A glutamine on a strand of YrpB, an NAD(P)H-dependent flavin oxidoreductase from Dysgonomonadaceae, sits in the middle of the site where this 73-residue minibinder is modelled to dock. Every structure and effect described here comes from prediction, and no binding has been measured.

Target sequence: MYKDIKSIPVIAAGGIYSGQDIYRFIQLGASGVQMGTIFVTSEECDAPYAFKKTYIDSNQEDIIIIQSPVGMPGRAIRNGYINKIESGTEVPKNCPLHCIKTCDYQKSPYCIMKALYNSSKGNMKRGYAFAGSNAYLAKKISTVKEIISALKAEYEMAELKMI

Starting binder: GRSRRFRHVSALFWVNRKTGKLYAYVIDSRSRPVRFDDLEELDADDGFELRRLDDGRFAIVDPDGEIVLVIES

Modelled complex:
């Protein structure tokens, strides 16, 4: 018999980043909680170091909503490439990929697929990273086990009302 | 073409209602079906299992055989 997991939704990102947050949702009746954003800066995530460092070096004010040239909503970490996009110097000269149906490269401030490809390879000079609103809370690269251990410790502290 | 995402790690957390203990299971969120072969094993000492359902989804199953939650694909 399935448990009623859908009576209180599992939050995959955005609003949950600590063991205290996990405790709150469990106390509200959630069957479980799924977290992903905190693991972007894990050693096991295969993102390049430069990509992870973008998270670690970010502050809250660096987390911005970017204008997408296509229908892709975007919260991202401001970097030098985004500043160049906003200055108008990154307008595509051609579009050999034709990868996105709604993208008119002649009216686009940049090629979003090239930008995301570049960041996926660690080229943060010509790309940027999408990020959840809590991305700036990542302060170091850790193993998945270390991250989970810290979350469990925070959960236990919240249960004991130590915070 | 180049919308390839990183190997994306996530974790599912749940509680044993009898003990209050918090469990975690690492999920490769890019896999379909979900793959666990590279990251972490479920905590077998406490008798929780990952079970594949008939519809292809995965579930966390407690020691009594009850489904705690289903991992949405």
């Amino acid at each position: 018999m399935y448990k009623d997991i859908k009576s209180i939704p599992v939050i995959a990102a955005g609003g949950i980043y600590s063991g205290q947050d996990i405790y709150r949702f469990i106390q509200l009746g959630a069957s479980g909680v799924q977290m992903g954003t905190i693991f972007v800066t894990s050693e096991e995530c295969d993102a390049p170091y430069a990509f992870k460092k973008t998270y670690i070096d970010s502050n809250q004010e660096d987390i911005i909503i970017i204008q997408s040239p296509v229908g892709m909503p975007g919260r991202a970490i401001r970097n030098g490439y985004i500043n160049k996009i906003e200055s108008g110097t990154e307008v595509p000269k051609n579009c050999p990929l034709h990868c996105i149906k709604t993208c008119d490269y002649q009216k686009s401030p940049y090629c979003i697929m090239k930008a995301l490809y570049n960041s996926s390879k660690g080229n943060m000079k010509r790309g940027y990273a999408f990020a959840g609103s809590n991305a700036y809370l990542a302060k170091k690269i850790s193993t998945v086990k270390e991250i989970i251990s810290a979350l469990k410790a925070e959960y236990e502290m919240a249960e004991l009302k130590m915070i | 073409g180049r919308s390839r995402r990183f190997r994306h790690v996530s974790a599912l957390f749940w509680v044993n209602r009898k003990t209050g203990k918090l469990y975690a299971y690492v999920i490769d969120s890019r896999s379909r079906p979900v793959r666990f072969d590279d990251l972490e094993e479920l905590d077998a000492d406490d008798g929780f299992e990952l079970r594949r359902l008939d519809d292809g989804r995965f579930a966390i199953v407690d020691p009594d055989g009850e489904i705690v939650l289903v991992i949405e694909s």

That glutamine is the target's Q34, and it hydrogen-bonds to the binder's S10. On either side, the target's V33 and M35 pair through their backbones with the binder's first strand. Replacements are always in the binder, and each round is compared with the working design, the best so far.

## Round 1

Do V15P and S31N strengthen or weaken the complex? They are predicted to strengthen it. Proline in the first strand rests on the target's I26, as valine did, and binder position 31 has no lasting contact either way. Elsewhere, the binder's F36 and D38 reach the target's V144 and K145. The improvement may be indirect, and neither replacement can claim it alone. Both enter the working design.

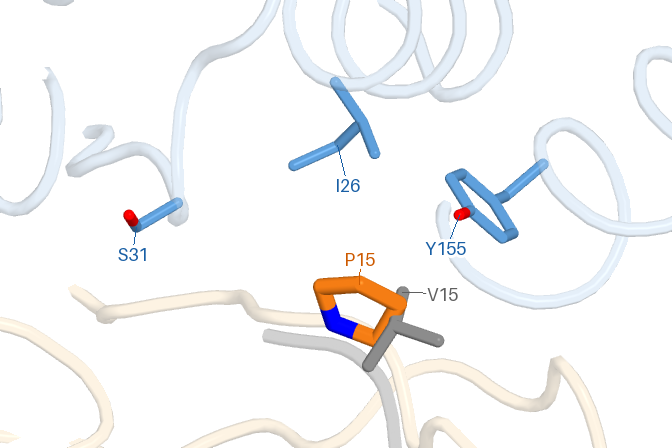
V15P near target I26, S31 and Y155, with the old side chain gray, the new one orange and target residues blue. Only one of the repeated predictions is pictured each time, with dashes for its possible hydrogen bonds; a bond that most other predictions lack is treated as absent in the text.

## Round 2

Do S3R and E72P make the binder stickier? No, it is predicted to be about equally sticky. In the N-terminal loop, arginine adds a hydrogen bond to the backbone of the target's D46. Near the other end, proline trades a glancing contact with the target's I8 for a fuller one with I11. These additions bring no clear benefit, and the working design stands.

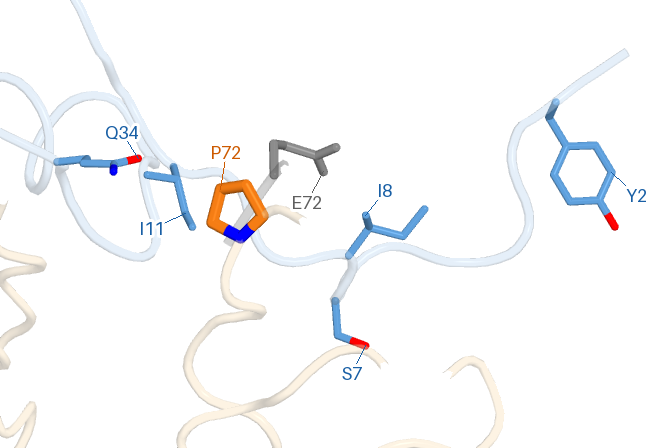
E72P near target Y2, S7, I8, I11 and Q34.

## Round 3

Do R4Q and W14K compromise binding? Yes, predicted binding suffers badly, and both are dropped. The loop arginine only brushed the target's L116, while first-strand position 14 grazes the target's S31 and G32 before and after. Such light contacts do not explain the loss. The binder shifts and gives up its new contacts with the target's V144 and K145, perhaps because tryptophan helped support its fold.

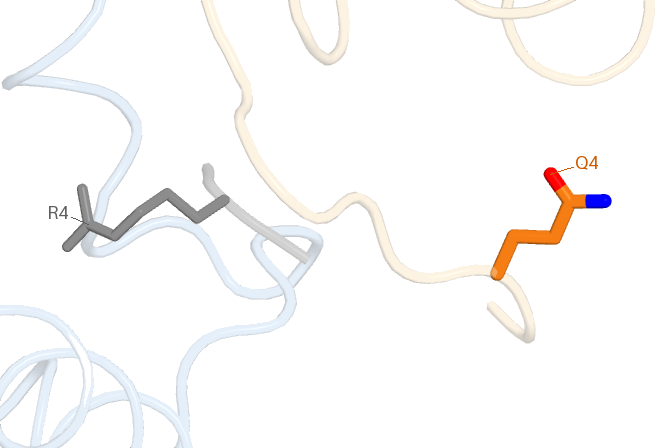
R4Q, with the old binder laid onto the new pose and no target residue close enough to draw.

## Round 4

Up, down or flat: binding after R5D, F6D, D55N and E72D? Flat, by prediction. The binder's F6 lay against the target's C45, D46, A47, F51 and S120, and aspartate keeps none of this. The other three loop positions have little or no contact. The aromatic ring thus appears dispensable despite its many neighbours. Nothing is carried forward.

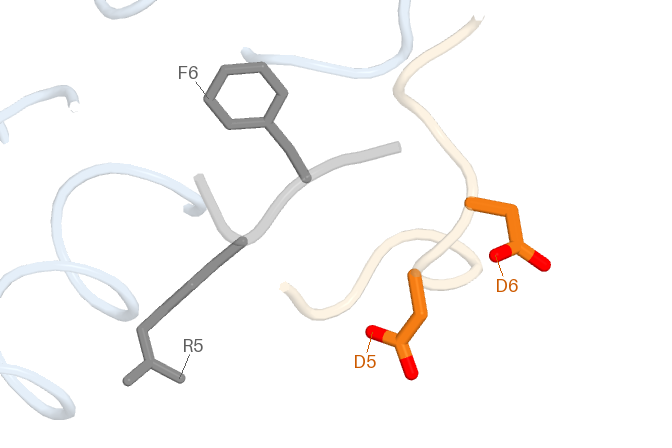
F6D and R5D, with the old binder laid onto the new pose and no target residue close enough to draw.

## Round 5

Would the G1S, L12V variant be preferred for engaging the target? No, neither it nor the working design is predicted to bind better. The binder's first residue stays clear of the target, and valine in the first strand leans on the target's Q34 as leucine did. A smaller nonpolar side chain seems sufficient here, but leucine stays.

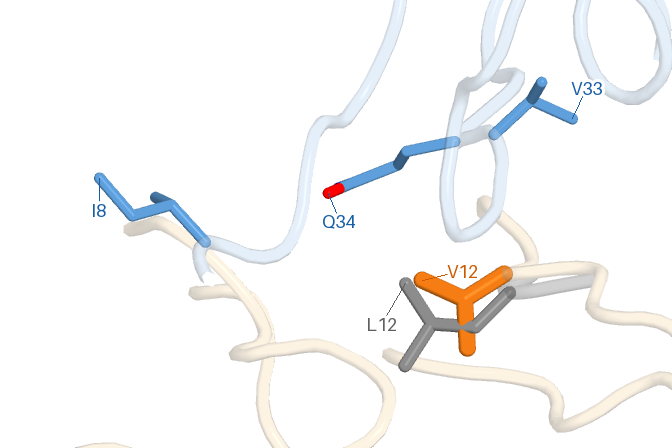
L12V near target I8, V33 and Q34.

## Round 6

With R7P and V9I, would the binder lose grip? No, its predicted grip stays about the same. Loop residue 7 loses its backbone hydrogen bonding to the target's D46, while the binder's F6 gains backbone bonds to the target's E44 and D46. The longer isoleucine reaches beyond the target's F39 to E44 and C45. Gains and losses may cancel, and neither replacement is kept.

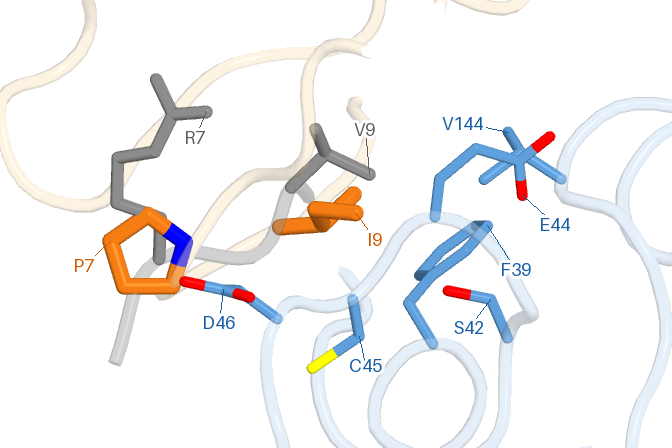
V9I and R7P near target F39, E44, C45, D46 and V144.

## Round 7

Do R7K and E72I strengthen or weaken the complex? They do neither in the prediction. Lysine keeps the positive charge and lies against the target's D46, though without the earlier hydrogen bonds. Isoleucine only skims the target's P9 and I11. Both loop positions look tolerant, and the working design is unchanged.

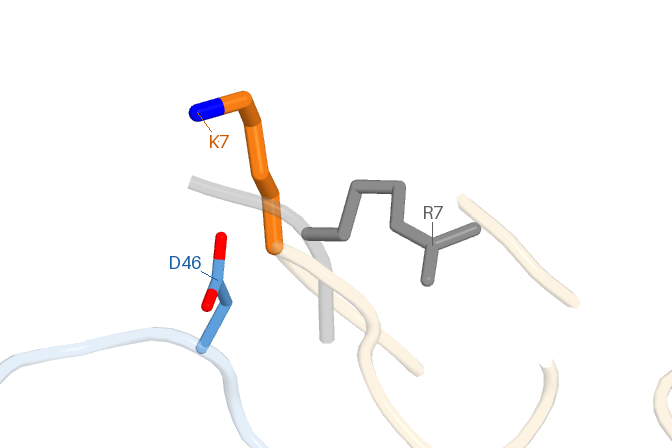
R7K beside target D46.

## Round 8

Do S10I and F36M make the binder stickier? No, it is predicted to be less sticky. Isoleucine in the first strand still touches the target's Q34, but its hydrocarbon side chain cannot replace serine's hydrogen bond. In a loop, methionine loses the contacts that phenylalanine made with the target's E44 and V144. Either loss could be responsible, and both replacements are discarded.

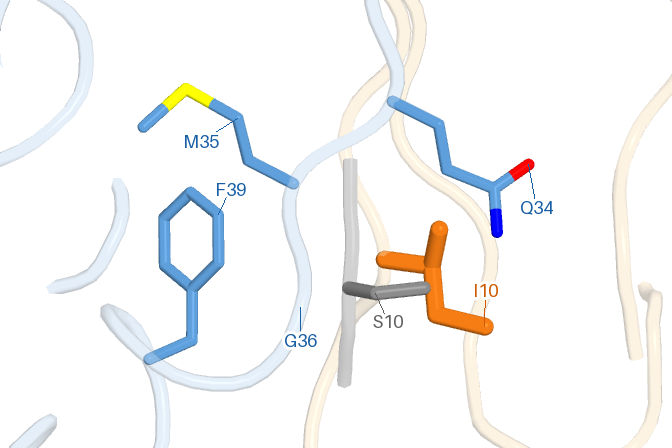
S10I near target Q34, M35, G36 and F39.

## Round 9

Do S10R and E72D compromise binding? No, predicted binding is intact. Arginine is much larger than serine, yet it preserves the hydrogen bond to the target's Q34, and the aspartate merely brushes the target's I11. Together with the previous round, this suggests that hydrogen bonding matters more than size at position 10. With no gain, the working design remains.

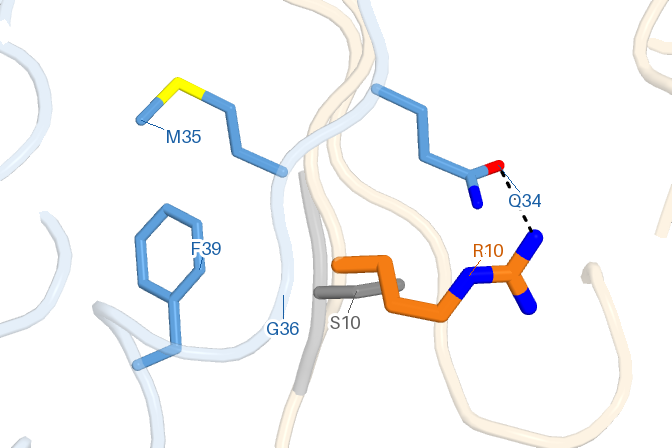
S10R near target Q34, M35, G36 and F39.

## Round 10

Up, down or flat: binding after F6P and V9I? The prediction is flat, although the binder shifts. Proline exchanges the broad contacts of phenylalanine for a backbone hydrogen bond with the target's D46. Isoleucine again adds the target's E44 and C45 to its contact with F39. This loop seems able to sit in several comparable ways. Neither replacement is adopted.

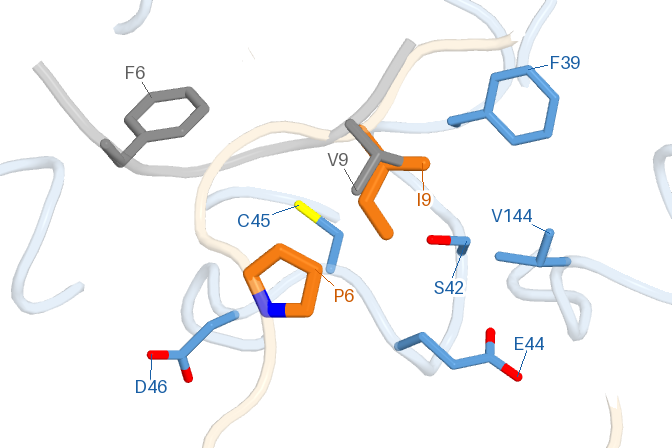
F6P and V9I near target F39, E44, C45, D46 and V144, with the old binder laid onto the new pose.

## Round 11

Would the R4E, H8E variant be preferred over the working design? No, they are predicted to bind about equally well, so nothing changes. Residue 4 goes from grazing the target's L116 to grazing E44, and residue 8 loses its contact with the target's C45. Extra negative charge near an acidic target loop could repel, but these glutamates probably engage it too little to matter.

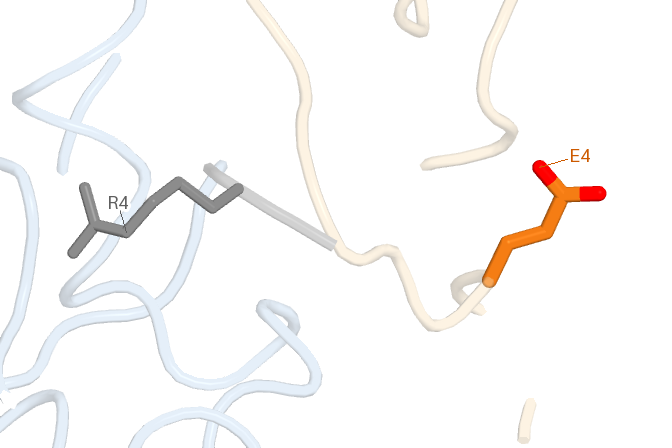
R4E, with the old binder laid onto the new pose and no target residue close enough to draw.

## Round 12

With R5M and L39V, would the binder lose grip? No, the modelled grip holds steady. Loop position 5 has no lasting contact with either side chain. In another loop, valine meets the target's K145 as leucine did, so the shorter side chain appears adequate. The working design carries on without them.

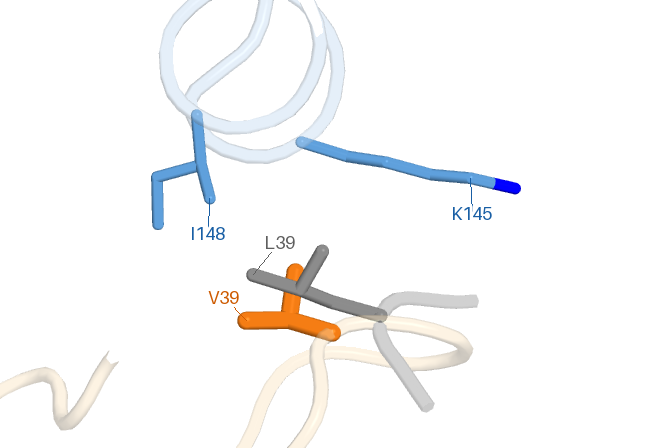
L39V near target K145 and I148.

## Round 13

Do R4K and L22R strengthen or weaken the complex? They are predicted to weaken it severely, leaving no trustworthy docked structure. The binder's L22, in the second strand, had nestled against the target's I22, K152 and Y155. Arginine would bring charge to this largely nonpolar spot, beside a lysine. That is a likelier cause than the mild change at peripheral position 4, though the two are not separated. Both are rejected.

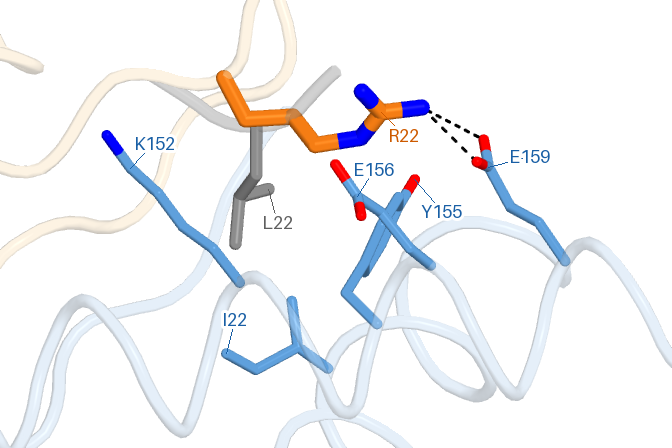
L22R with target I22, K152, Y155, E156 and E159.

## Round 14

Do V9L, L12A, L22E and I27V make the binder stickier? No, it is expected to be less sticky, and all four are dropped. Glutamate at 22 loses the target's I22 and, despite a backbone hydrogen bond with K152, sits near the like charges of E156 and E159. Leucine at 9 keeps the target's F39 and adds E44, but alanine at 12 hardly reaches Q34, and valine at 27 loses a faint contact with it.

The binder shifts, and its F13 loses side-chain contact with the target's V33 and I148. Blame cannot be assigned, but both charged replacements of L22 have now accompanied a loss.

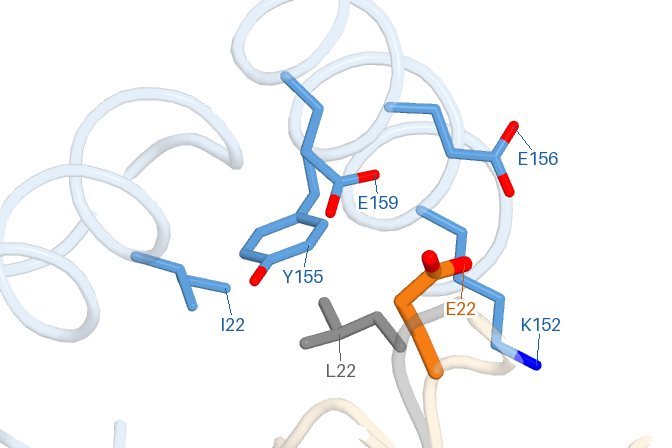
L22E near target I22, K152, Y155, E156 and E159.

## Round 15

Do S3R, V9I, V34I and E72P compromise binding? They don't; they are predicted to strengthen it, and all four join the working design. Arginine now forms a salt bridge with the target's E44. Isoleucine at 9 spans the target's F39, E44, C45 and V144, and proline at 72 meets the target's V10. Loop residue 34 has no lasting contact.

S3R, E72P and V9I all appeared in rounds that made no difference, so the benefit may depend on the combination or on an indirect effect of V34I.

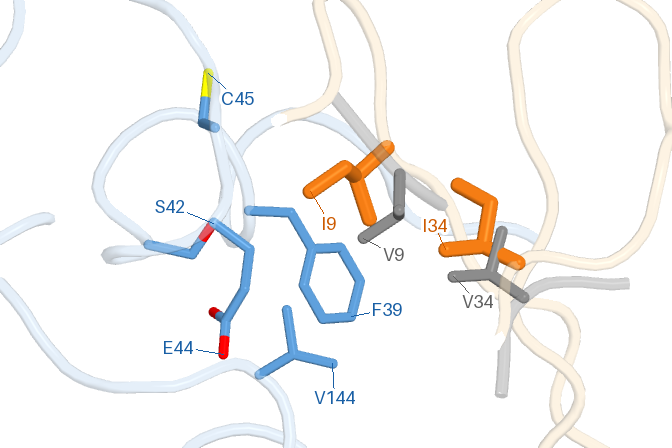
V9I and V34I, with target F39, S42, E44, C45 and V144.

## Round 16

Up, down or flat: binding after I9V, P15D, E66Y and I67V? Predicted binding is flat. Valine at 9 retreats to the target's F39 alone. Aspartate at 15 swaps contact with the target's I26 for a hydrogen bond to Y155, while approaching the like charge of E159. Loop positions 66 and 67 stay off the target. Neither I9 nor P15 looks indispensable, but the working design keeps both.

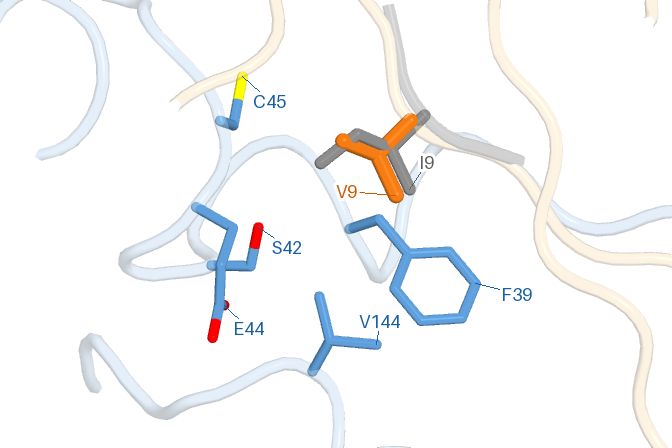
I9V near target F39, S42, E44, C45 and V144.

## Round 17

Would the F13L, L69E variant be preferred? No, the working design is predicted to bind better and is retained. Leucine at 13 preserves the backbone pairing and contacts with the target's I22, V33 and M35, but no longer reaches I148 and L151. It probably underfills this hydrophobic pocket. In the fifth strand, glutamate leaves the target's V10, S31 and G32 for I11, which may also contribute.

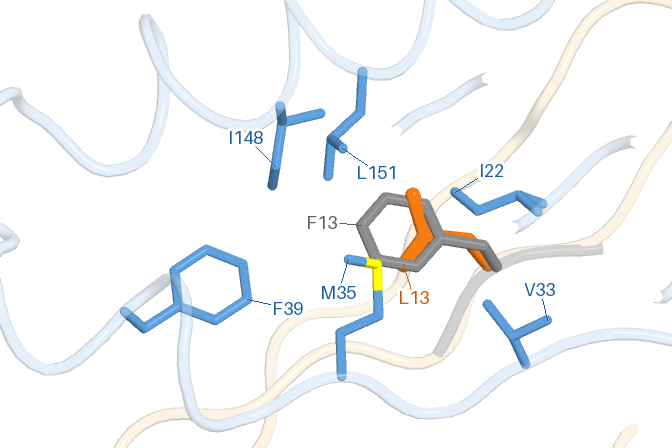
F13L among target I22, V33, M35, F39, I148 and L151.

## Round 18

With L12K and A24L, would the binder lose grip? Yes, its predicted grip loosens greatly, and neither is kept. Lysine still lies on the target's Q34. In the second strand, leucine extends beyond the target's I148 to K152, which the binder's L22 no longer touches, and the binder's L69 leaves the target's S31 and G32. The bulkier residue 24 may crowd the interface, although the new charge at 12 could also be at fault.

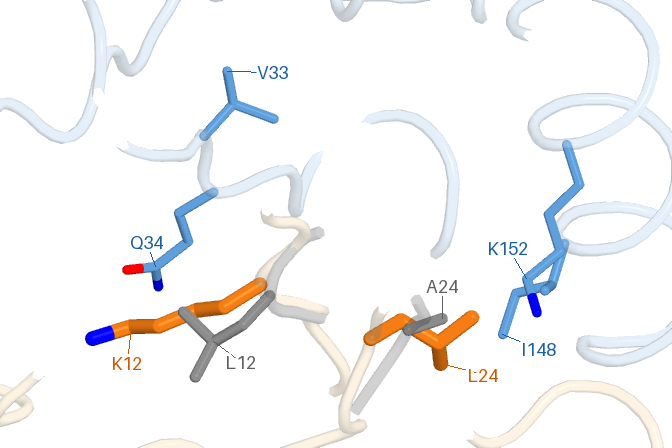
L12K and A24L near target V33, Q34, I148 and K152.

## Round 19

Do R7P and D46P strengthen or weaken the complex? They are predicted to strengthen it, and both are kept. Position 7 only brushes the target's C45 and D46 before and after, and the binder's own residue 46 makes no lasting contact. Elsewhere, the binder's R3 adds a salt bridge to the target's E43, while its F13 and P15 gain the target's F39 and Y155. Proline restricts backbone motion, so stiffer loops are a plausible explanation, but neither replacement is tested alone.

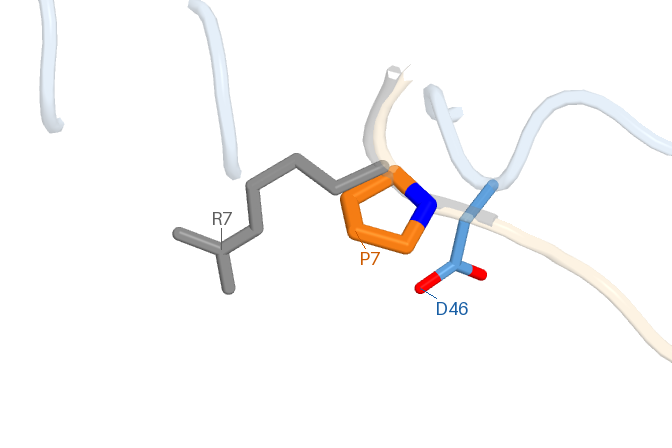
R7P beside target D46.

## What the target wants

The design from round 19 is the best overall, with a confidently modelled interface and far better predicted binding than the start. It carries S3R, R7P, V9I, V15P, S31N, V34I, D46P and E72P.

Final binder: GRRRRFPHISALFWPNRKTGKLYAYVIDSRNRPIRFDDLEELDADPGFELRRLDDGRFAIVDPDGEIVLVIPS

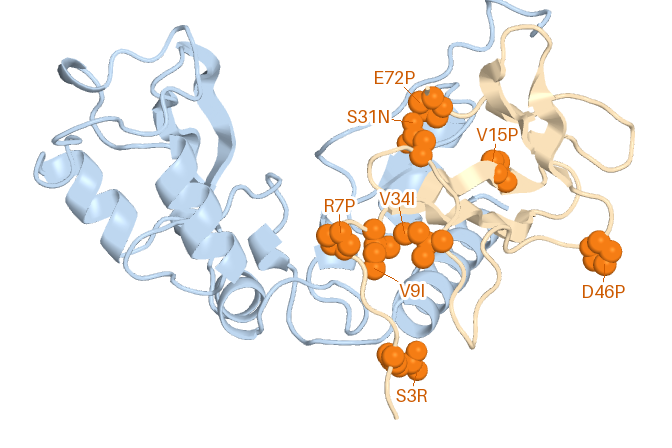
The final complex, with the target pale blue, the binder pale orange and side chains that differ from the start as orange spheres.

The predictions favor a binder strand whose A11 and F13 pair through the backbone with the target's M35 and V33. They favor a large aromatic at 13 to fill the pocket reaching the target's I148 and L151, and a hydrogen-bonding side chain at 10 for its Q34. Nearby, the preferred binder has leucine at 22 against the target's I22 and Y155, a small residue at 24 against I148, and phenylalanine at 36 against V144.

At the edge, the best design places an aliphatic residue at 9 on the target's F39 and an arginine at 3 by its E43 and E44, with prolines in the loops. Binder positions 5 to 8 and 72 accept varied side chains.

The predictions argue against charge at binder positions 12, 14, 22 and 69, bulk at 24, a purely nonpolar residue at 10, and giving up the rings at 13 and 36. Each of these was tried alongside other replacements, so the individual cautions remain inferences.